# Designing a minibinder against MraZ

MraZ is the transcriptional repressor of the bacterial division and cell wall gene cluster. Our target comes from Alphaproteobacteria, and the binder is an 83-residue helical miniprotein.

Target sequence: MDFGGYSGQAFSLLGDKDRFVLPPAFRKAVKESSGSRILCLTKHDRWNCLTGFGLSRRADFEKQLDREEEMAYKFGREFDRETRSSQLNGFREVGFDESGRFNMPDYLREIANLDDGLYFHGGGSFFTIWNPAELDCMGDDWAAAKAACHALVAEAKAKKK

Starting binder: PSDEEIEDGIEEAIILLILFALAIVRGKIREARQLLREIRRLLRWLRRNAGPQFNRAIRRIARRVRRHIRKLRALIRRRRAQQ

Structure prediction before any mutation:
Amino acid sequence: MDFGGYSGQAFSLLGDKDRFVLPPAFRKAVKESSGSRILCLTKHDRWNCLTGFGLSRRADFEKQLDREEEMAYKFGREFDRETRSSQLNGFREVGFDESGRFNMPDYLREIANLDDGLYFHGGGSFFTIWNPAELDCMGDDWAAAKAACHALVAEAKAKKK
Amino acid sequence: PSDEEIEDGIEEAIILLILFALAIVRGKIREARQLLREIRRLLRWLRRNAGPQFNRAIRRIARRVRRHIRKLRALIRRRRAQQ
Repeated sequence: MDFGGYSGQAFSLLGDKDRFVLPPAFRKAVKESSGSRILCLTKHDRWNCLTGFGLSRRADFEKQLDREEEMAYKFGREFDRETRSSQLNGFREVGFDESGRFNMPDYLREIANLDDGLYFHGGGSFFTIWNPAELDCMGDDWAAAKAACHALVAEAKAKKK
Repeated sequence: PSDEEIEDGIEEAIILLILFALAIVRGKIREARQLLREIRRLLRWLRRNAGPQFNRAIRRIARRVRRHIRKLRALIRRRRAQQ
């Protein structure tokens, strides 16, 4: 089966027993990628958010390392392949149940400044997971994502009335 | 109130806190103050009515509210210094 990547936008609150919920669309995509209910999580290199993906992404890391190394040499830069590989492969695997519930590792919650509500944003080969306030600090290139996040939070508030 | 009603209140408080944080980041002081009043009202209700099994969740929310109040006060000070 050819996995088509991660797209869309979603918002999820901290649920029962201190568990977050992986939204349905991302849940399906991760399950197809991993072949099981395994979600891979790591801190994004540059942005104050997490990246999420399924296990099939591991197959792409060697290609990514090849491209990064080639570009570094092309521009006369040193490339520490072993360190970079460690960064890419340093993700945490977490299981989720049929309803999408999973435990967020405390250290990931801390380093991405995650609170009790999470915004999920499709990024193609992975998706990103944000504290809405951290996303709102991003620049104008993120205007559409910020608007979508605010709209989803507002919708959640309206449903509580 | 039932445990379900308390759980719903906790979820509402979390949503209000997210909106409060967003209002502060966007510099919307009037909106932030309105949200803070709503959060304080809800937290008082939760503290009065929730059983002890909810104490951790309520304390977490209260800590986050205090953190954002500090940010709101800093924003207000900056606006006054620019005037």

The target site has a nonpolar centre, formed by Phe11, Leu13, Pro132 and Val153, bordered by Asp115, Asp116, Asp136, His150, Lys157 and Lys160. The binder lays its first helix across the centre, with its third helix beside target Asp115.

All structures and binding effects here come from computation, not experiment. Each mutant is made from, and compared with, the baseline, meaning the best design so far.

1. Is Glu11→Phe a favourable change? Binder Glu11, on the first helix, forms a salt bridge with target Lys160. No, the prediction is unfavourable. The phenylalanine finds no stable partner, and binder Ile15 and Leu16 lose touch with target Ala156 and Lys157, respectively. A nonpolar ring probably suits this charged border poorly.

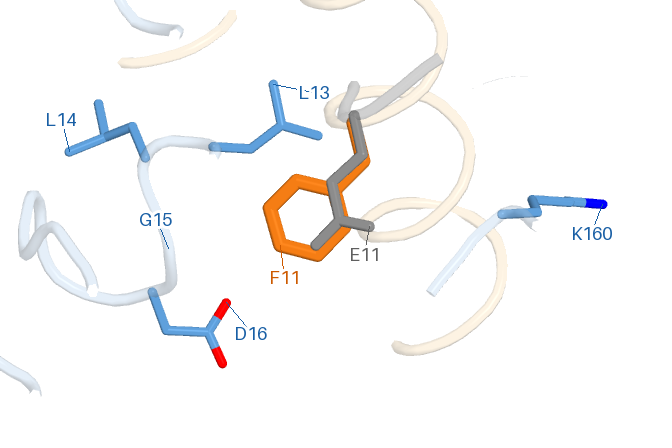
Glu11→Phe near target Leu13, Asp16 and Lys160, with the old side chain gray, the new one orange and target residues blue. Here and below, any dashes link polar atoms that lie close in one sampled model; the discussion ignores those that don't recur across predictions.

2. Does Asp8→Gln/Arg60→Tyr/Arg64→His outperform the baseline? Binder Asp8 pairs with target Lys160. On the binder's third helix, Arg60 grazes target Leu14, Asp18 and Asp116, while Arg64 pairs with target Asp115. No, it is predicted to underperform badly. No reliable bound arrangement emerges. Losing salt bridges on both helices may be responsible, but no single edit can be blamed.

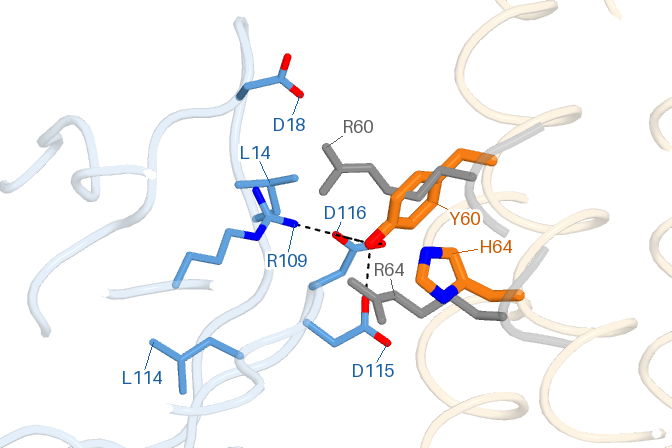
Arg60→Tyr and Arg64→His near target Asp18, Arg109, Asp115 and Asp116.

3. Does Ile15→Gly do anything to binding? Binder Ile15 rests against target Leu13, Ala156 and Lys157. Yes, it greatly weakens predicted binding, leaving the binder's placement uncertain. Glycine removes the side chain and tends to destabilise helices, and either effect could matter here.

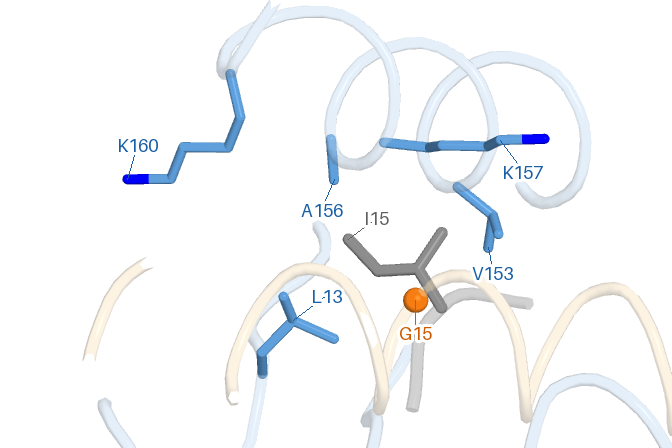
Ile15→Gly among target Leu13, Ala156 and Lys157.

4. Could Glu11→Gln give the binder a tighter hold? The edit removes the charge that pairs with target Lys160. No, the modelled hold stays similar, and the baseline stands. Glutamine touches target Leu13 and hydrogen-bonds to Lys160, while binder Arg67 gains a salt bridge to target Asp115. A neutral polar partner seems sufficient for the lysine.

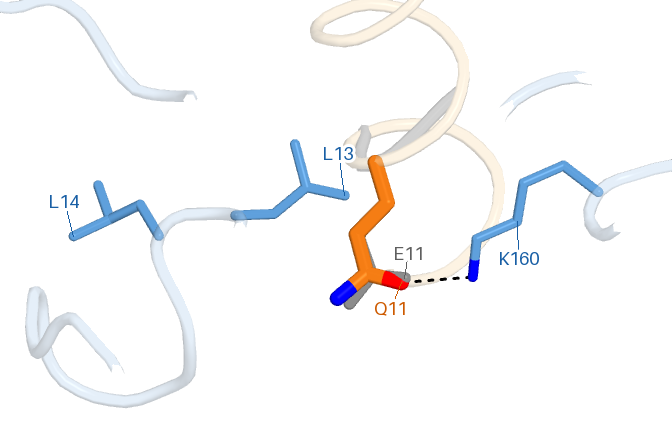
Glu11→Gln beside target Leu13, Leu14 and Lys160.

5. What's the call on Ile18→Met: keep, cut or indifferent? Binder Ile18 sits on the nonpolar centre, against target Phe11, Pro132 and Val153. Cut, because computed binding worsens sharply. There is no dependable complex to inspect, but a long, flexible methionine may fit poorly where a compact, branched residue sat.

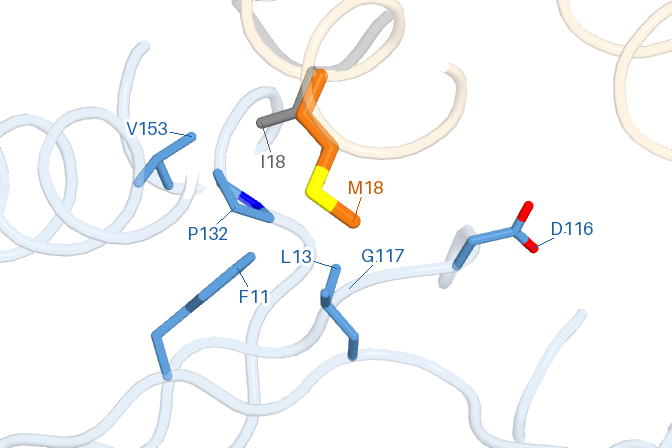
Ile18→Met facing target Phe11, Pro132 and Val153.

6. Would Asp8→Ala/Leu19→Phe/Arg26→Lys favour binding? Binder Asp8 pairs with target Lys160, Leu19 touches target Val153 and Lys157, and Arg26 bonds with target Asp136 and His150. No, it is predicted to be unfavourable. Phenylalanine adds target Ala154 to the leucine's contacts, but the alanine and lysine hardly reach the old partners, and binder Leu16 leaves target Lys157. The lost polar bonds may outweigh any extra packing.

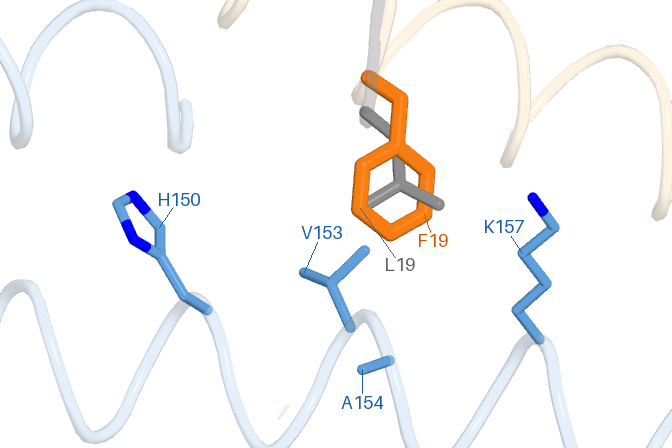
Leu19→Phe beside target Val153, Ala154 and Lys157.

7. Is it fair to say that Leu19→Gln/Leu22→Val/Arg26→Val beats the baseline? Binder Leu19 touches target Val153 and Lys157, Leu22 meets target Pro132 and Asp136, and Arg26 bonds with target Asp136 and His150. No, predicted performance is on par, so the edits are set aside. Glutamine still touches target Val153 and hydrogen-bonds to Lys157, while binder Val22 and Val26 retain only target Pro132 and Asp136, respectively. Gains and losses may cancel.

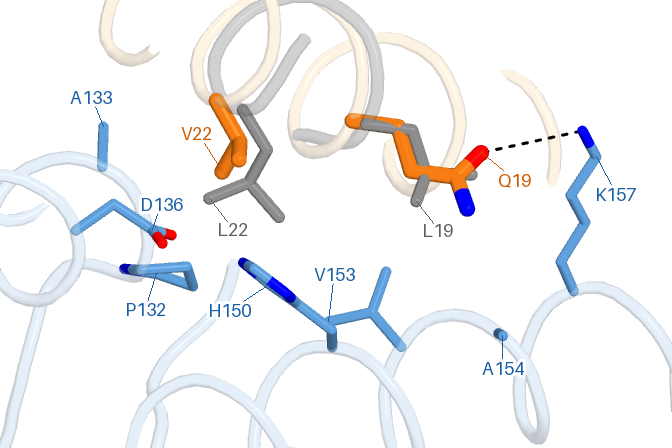
Leu22→Val and Leu19→Gln near target Pro132, Asp136, Val153 and Lys157.

8. Does Arg64→Gln affect binding at all? Binder Arg64 forms a salt bridge with target Asp115 but also lies near the positive target Arg109. Yes, it strengthens predicted binding and becomes the baseline. Glutamine stays against target Asp115 and hydrogen-bonds to Asp116. Binder Arg60 settles against target Asp116 and binder Arg67 pairs with target Asp115, though binder Arg26 loses some packing. Relieving charge repulsion while keeping a polar bond probably helps the third helix seat.

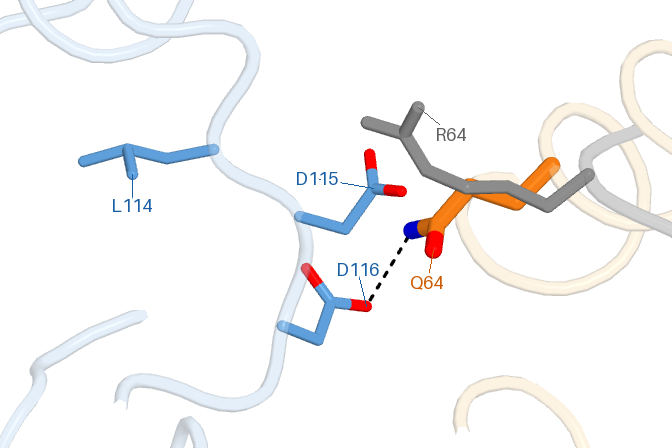
Arg64→Gln beside target Leu114, Asp115 and Asp116.

9. Could Ile14→Trp tighten the hold? Binder Ile14 lies against target Leu13 and Asp116. No, the predicted hold is far looser. Tryptophan hydrogen-bonds to target Asp116 but gives up Leu13, while binder Gln64 loses its contacts and binder Arg60 its packing against Asp116. The large ring appears to crowd the third helix away from the acidic loop.

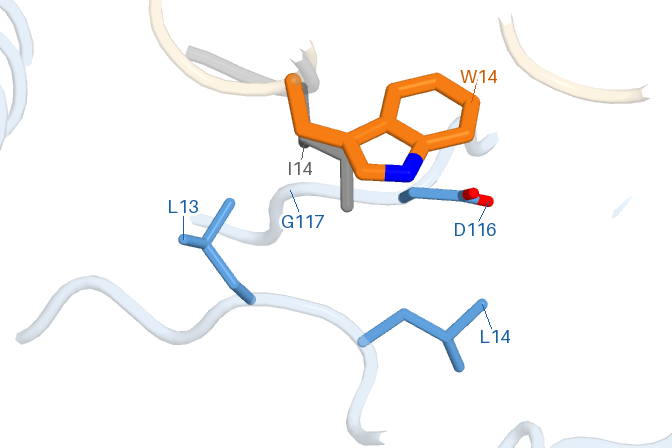
Ile14→Trp near target Leu13, Asp116 and Gly117.

10. Should Asp8→Glu/Ile15→Tyr/Arg60→His be kept or cut? Binder Asp8 pairs with target Lys160, Ile15 contacts target Leu13, Ala156 and Lys157, and Arg60 now forms salt bridges with target Asp18 and Asp116. Cut, as expected binding is much worse. The binder cannot be placed with confidence. Tyrosine may be too bulky and histidine too weakly charged, but their effects cannot be separated.

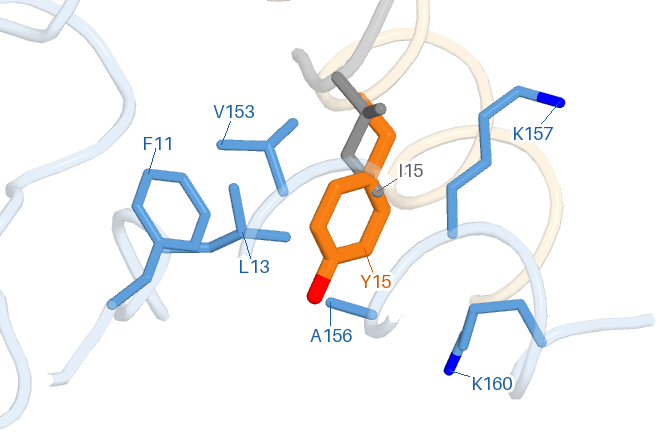
Ile15→Tyr among target Leu13, Ala156 and Lys157.

11. Is Ile18→Leu a helpful change? Binder Ile18 still touches target Phe11, Pro132 and Val153. No, the prediction is strongly unfavourable. Leucine keeps the first two contacts but misses Val153, and binder Arg60 no longer rests on target Asp116. These side chains are the same size, which points to shape: isoleucine branches at the beta carbon, next to the backbone, and leucine one carbon farther out.

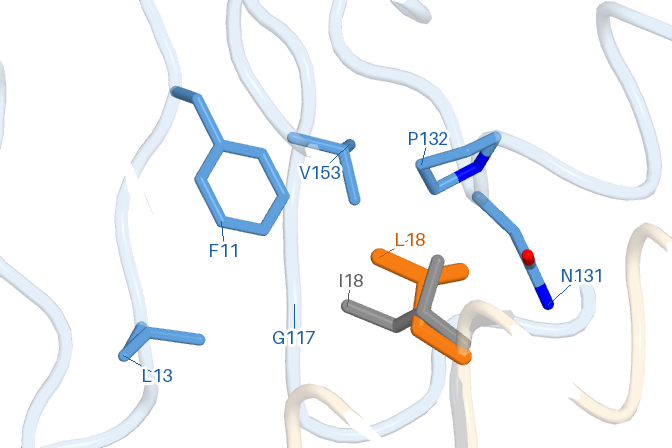
Ile18→Leu facing target Phe11, Pro132 and Val153.

12. Does Leu22→Phe outperform the baseline? At this point, binder Leu22 leans only on target Asp136. Yes, it is predicted to do so by a wide margin, and it becomes the baseline. The ring reaches target Pro132, His150 and Val153 as well as Asp136, apparently filling space that leucine leaves open.

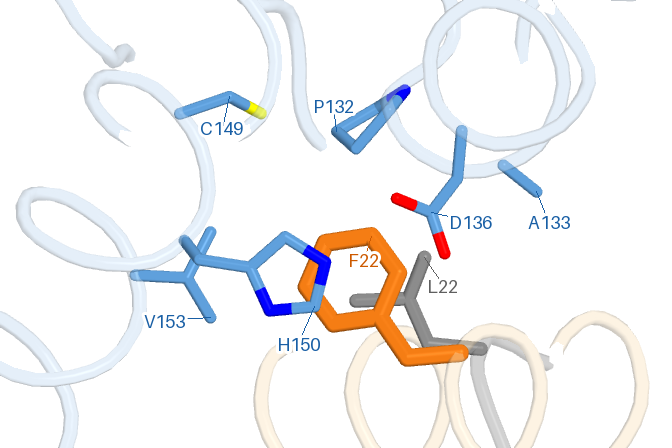
Leu22→Phe among target Pro132, Asp136, His150 and Val153.

13. Does Ile18→Ser make any difference? The isoleucine is in contact with target Phe11, Pro132 and Val153. Yes, modelled binding is far weaker. Serine makes no lasting contact, the binder shifts, and its Arg26 lets go of target His150. Such a small, unbranched side chain probably cannot anchor the helix.

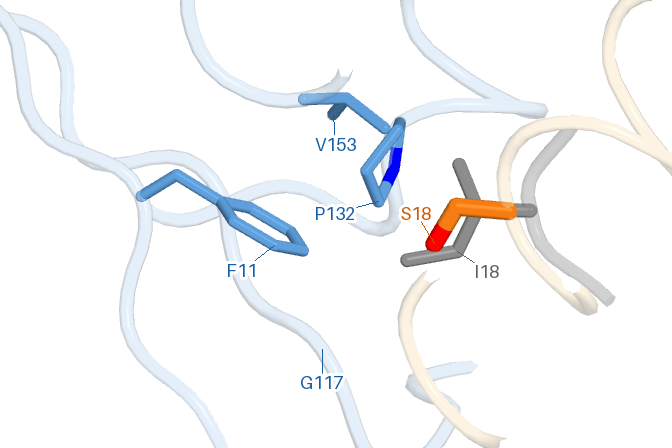
Ile18→Ser near target Phe11, Gly117, Pro132 and Val153.

14. Could Ile18→Thr/Leu19→Glu/Phe22→Gln give a firmer grip? Binder Ile18 covers target Phe11, Pro132 and Val153, Leu19 meets target Val153 and Lys157, and Phe22 spans target Pro132, Asp136, His150 and Val153. Yes, the predicted grip is firmer, and all three edits enter the baseline. Threonine keeps isoleucine's contacts, plausibly because it is also beta-branched. Glutamate forms a salt bridge with target Lys157, and glutamine touches target Pro132 and hydrogen-bonds to His150. Binder Leu17, Val25 and Arg26 gain packing, while Ile15 and Leu16 lose some. The credit belongs to the combination.

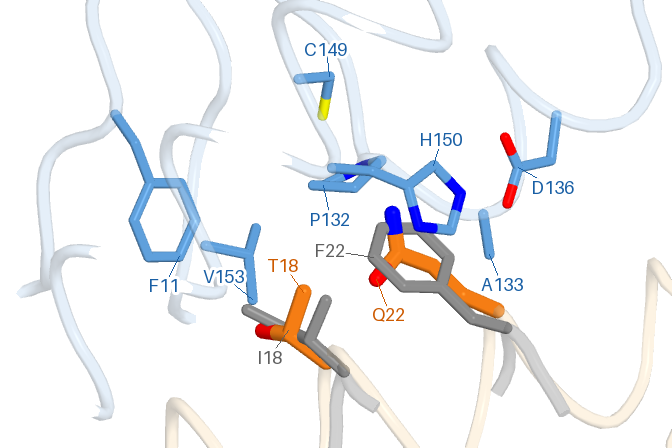
Phe22→Gln and Ile18→Thr near target Phe11, Pro132, His150 and Val153.

15. What's the verdict on Ile14→Thr: keep, cut or indifferent? Binder Ile14 touches target Leu13 and Asp116. Cut, since predicted binding worsens. Threonine keeps both partners and binder Ile15 even gains target Lys160, so the contacts don't explain the result. Burying less nonpolar surface is one possibility.

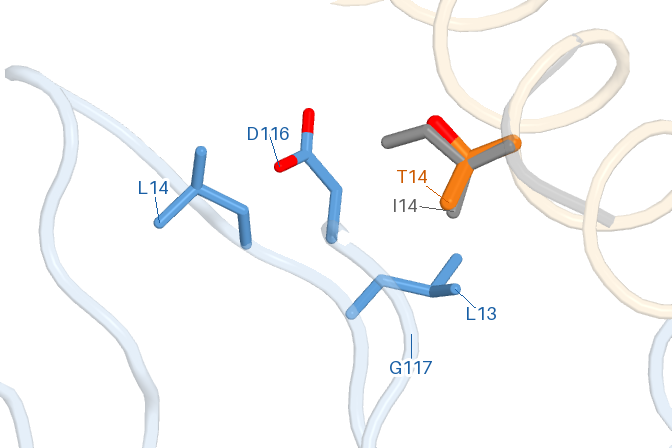
Ile14→Thr beside target Leu13, Leu14 and Asp116.

16. Is Gln22→His/Arg60→Tyr/Gln64→Arg favourable for binding? Binder Gln22 hydrogen-bonds to target His150, Arg60 pairs with target Asp18 and Asp116, and Gln64 hydrogen-bonds to target Asp116. No, it is computed to be highly unfavourable, with no trustworthy bound structure. Removing the salt bridges and returning a positive charge near target Arg109 could both contribute, as could replacing Gln22.

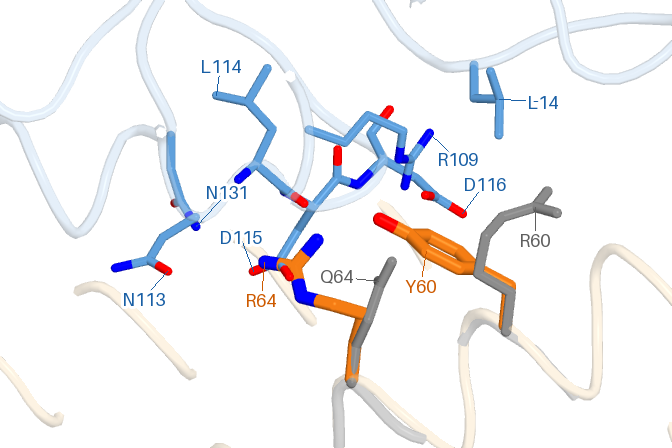
Arg60→Tyr and Gln64→Arg, overlaid on the baseline's pose, near target Arg109, Asp115 and Asp116.

17. Does Glu19→Trp do better than the baseline? Binder Glu19 lies along target Lys157 and pairs with its charge. No, it is predicted to do far worse, and no convincing complex emerges. Tryptophan cannot make the salt bridge, but leucine and glutamine are tolerated here in earlier designs, so bulk is probably part of the problem.

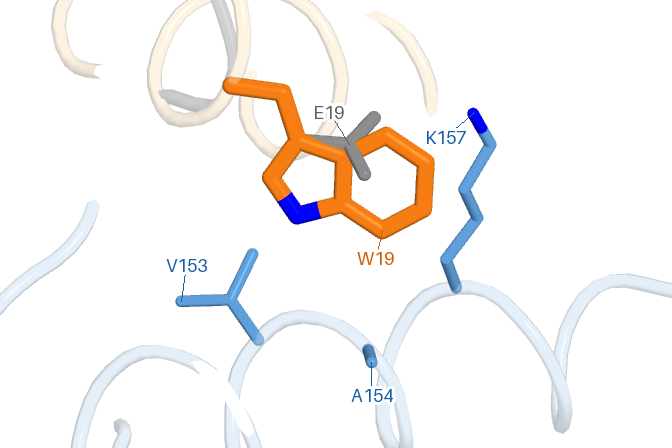
Glu19→Trp, overlaid on the baseline's pose, beside target Val153, Ala154 and Lys157.

18. Does Glu11→Asp change binding at all? Binder Glu11 touches target Leu13 and forms a salt bridge with Lys160. Not really: the predicted effect is neutral, and glutamate stays. Aspartate preserves both interactions, and binder Glu7 no longer sits close to the like-charged target Asp16. The flexible lysine can presumably accommodate a shorter partner.

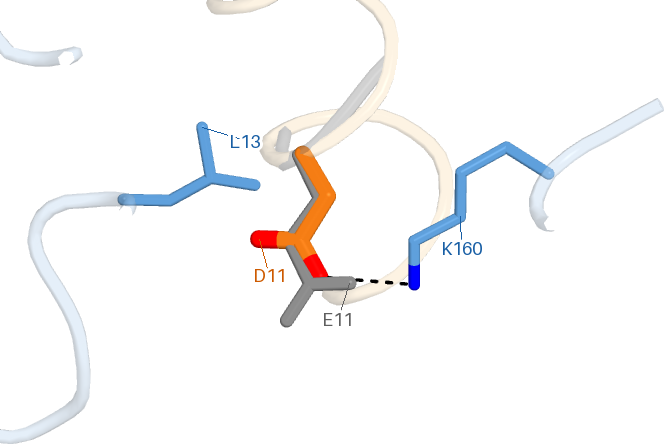
Glu11→Asp beside target Leu13 and Lys160.

The best design overall is mutant 14, which carries Ile18→Thr/Leu19→Glu/Leu22→Gln/Arg64→Gln relative to the start. It is predicted to bind far better than the starting design, with a confidently modelled interface.

Final binder: PSDEEIEDGIEEAIILLTEFAQAIVRGKIREARQLLREIRRLLRWLRRNAGPQFNRAIRRIARQVRRHIRKLRALIRRRRAQQ

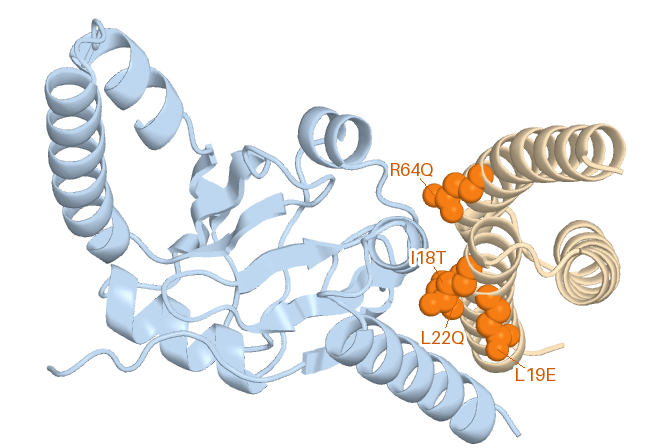
The final complex, with the target pale blue, the binder pale orange and side chains that differ from the start as orange spheres.

So what does MraZ want from a binder? At the centre, the predictions favour compact, beta-branched side chains: isoleucines at binder positions 14 and 15 against target Leu13, and isoleucine or threonine at 18 against target Phe11, Pro132 and Val153. Binder position 22 does best when it reaches target Pro132 and His150, as phenylalanine or glutamine. Binder Thr18, Glu19 and Gln22 are supported only as a set.

Around that centre, the predictions favour matched polar partners. Binder position 11 accepts glutamate, aspartate or glutamine opposite target Lys160. In the final model, binder Asp8 also pairs with that lysine, Glu19 with target Lys157, and Arg26 with target Asp136. On the third helix, binder Arg56, Arg60 and Arg67 engage the target's acidic loops, while position 64 prefers glutamine to an arginine that approaches target Arg109.

The predictions argue against large aromatics at binder positions 11, 14 and 19, threonine at 14, glycine at 15, and methionine, leucine or serine at 18. Tyrosine at 15 and replacements for Arg60 also deserve caution, although they appear only alongside other edits.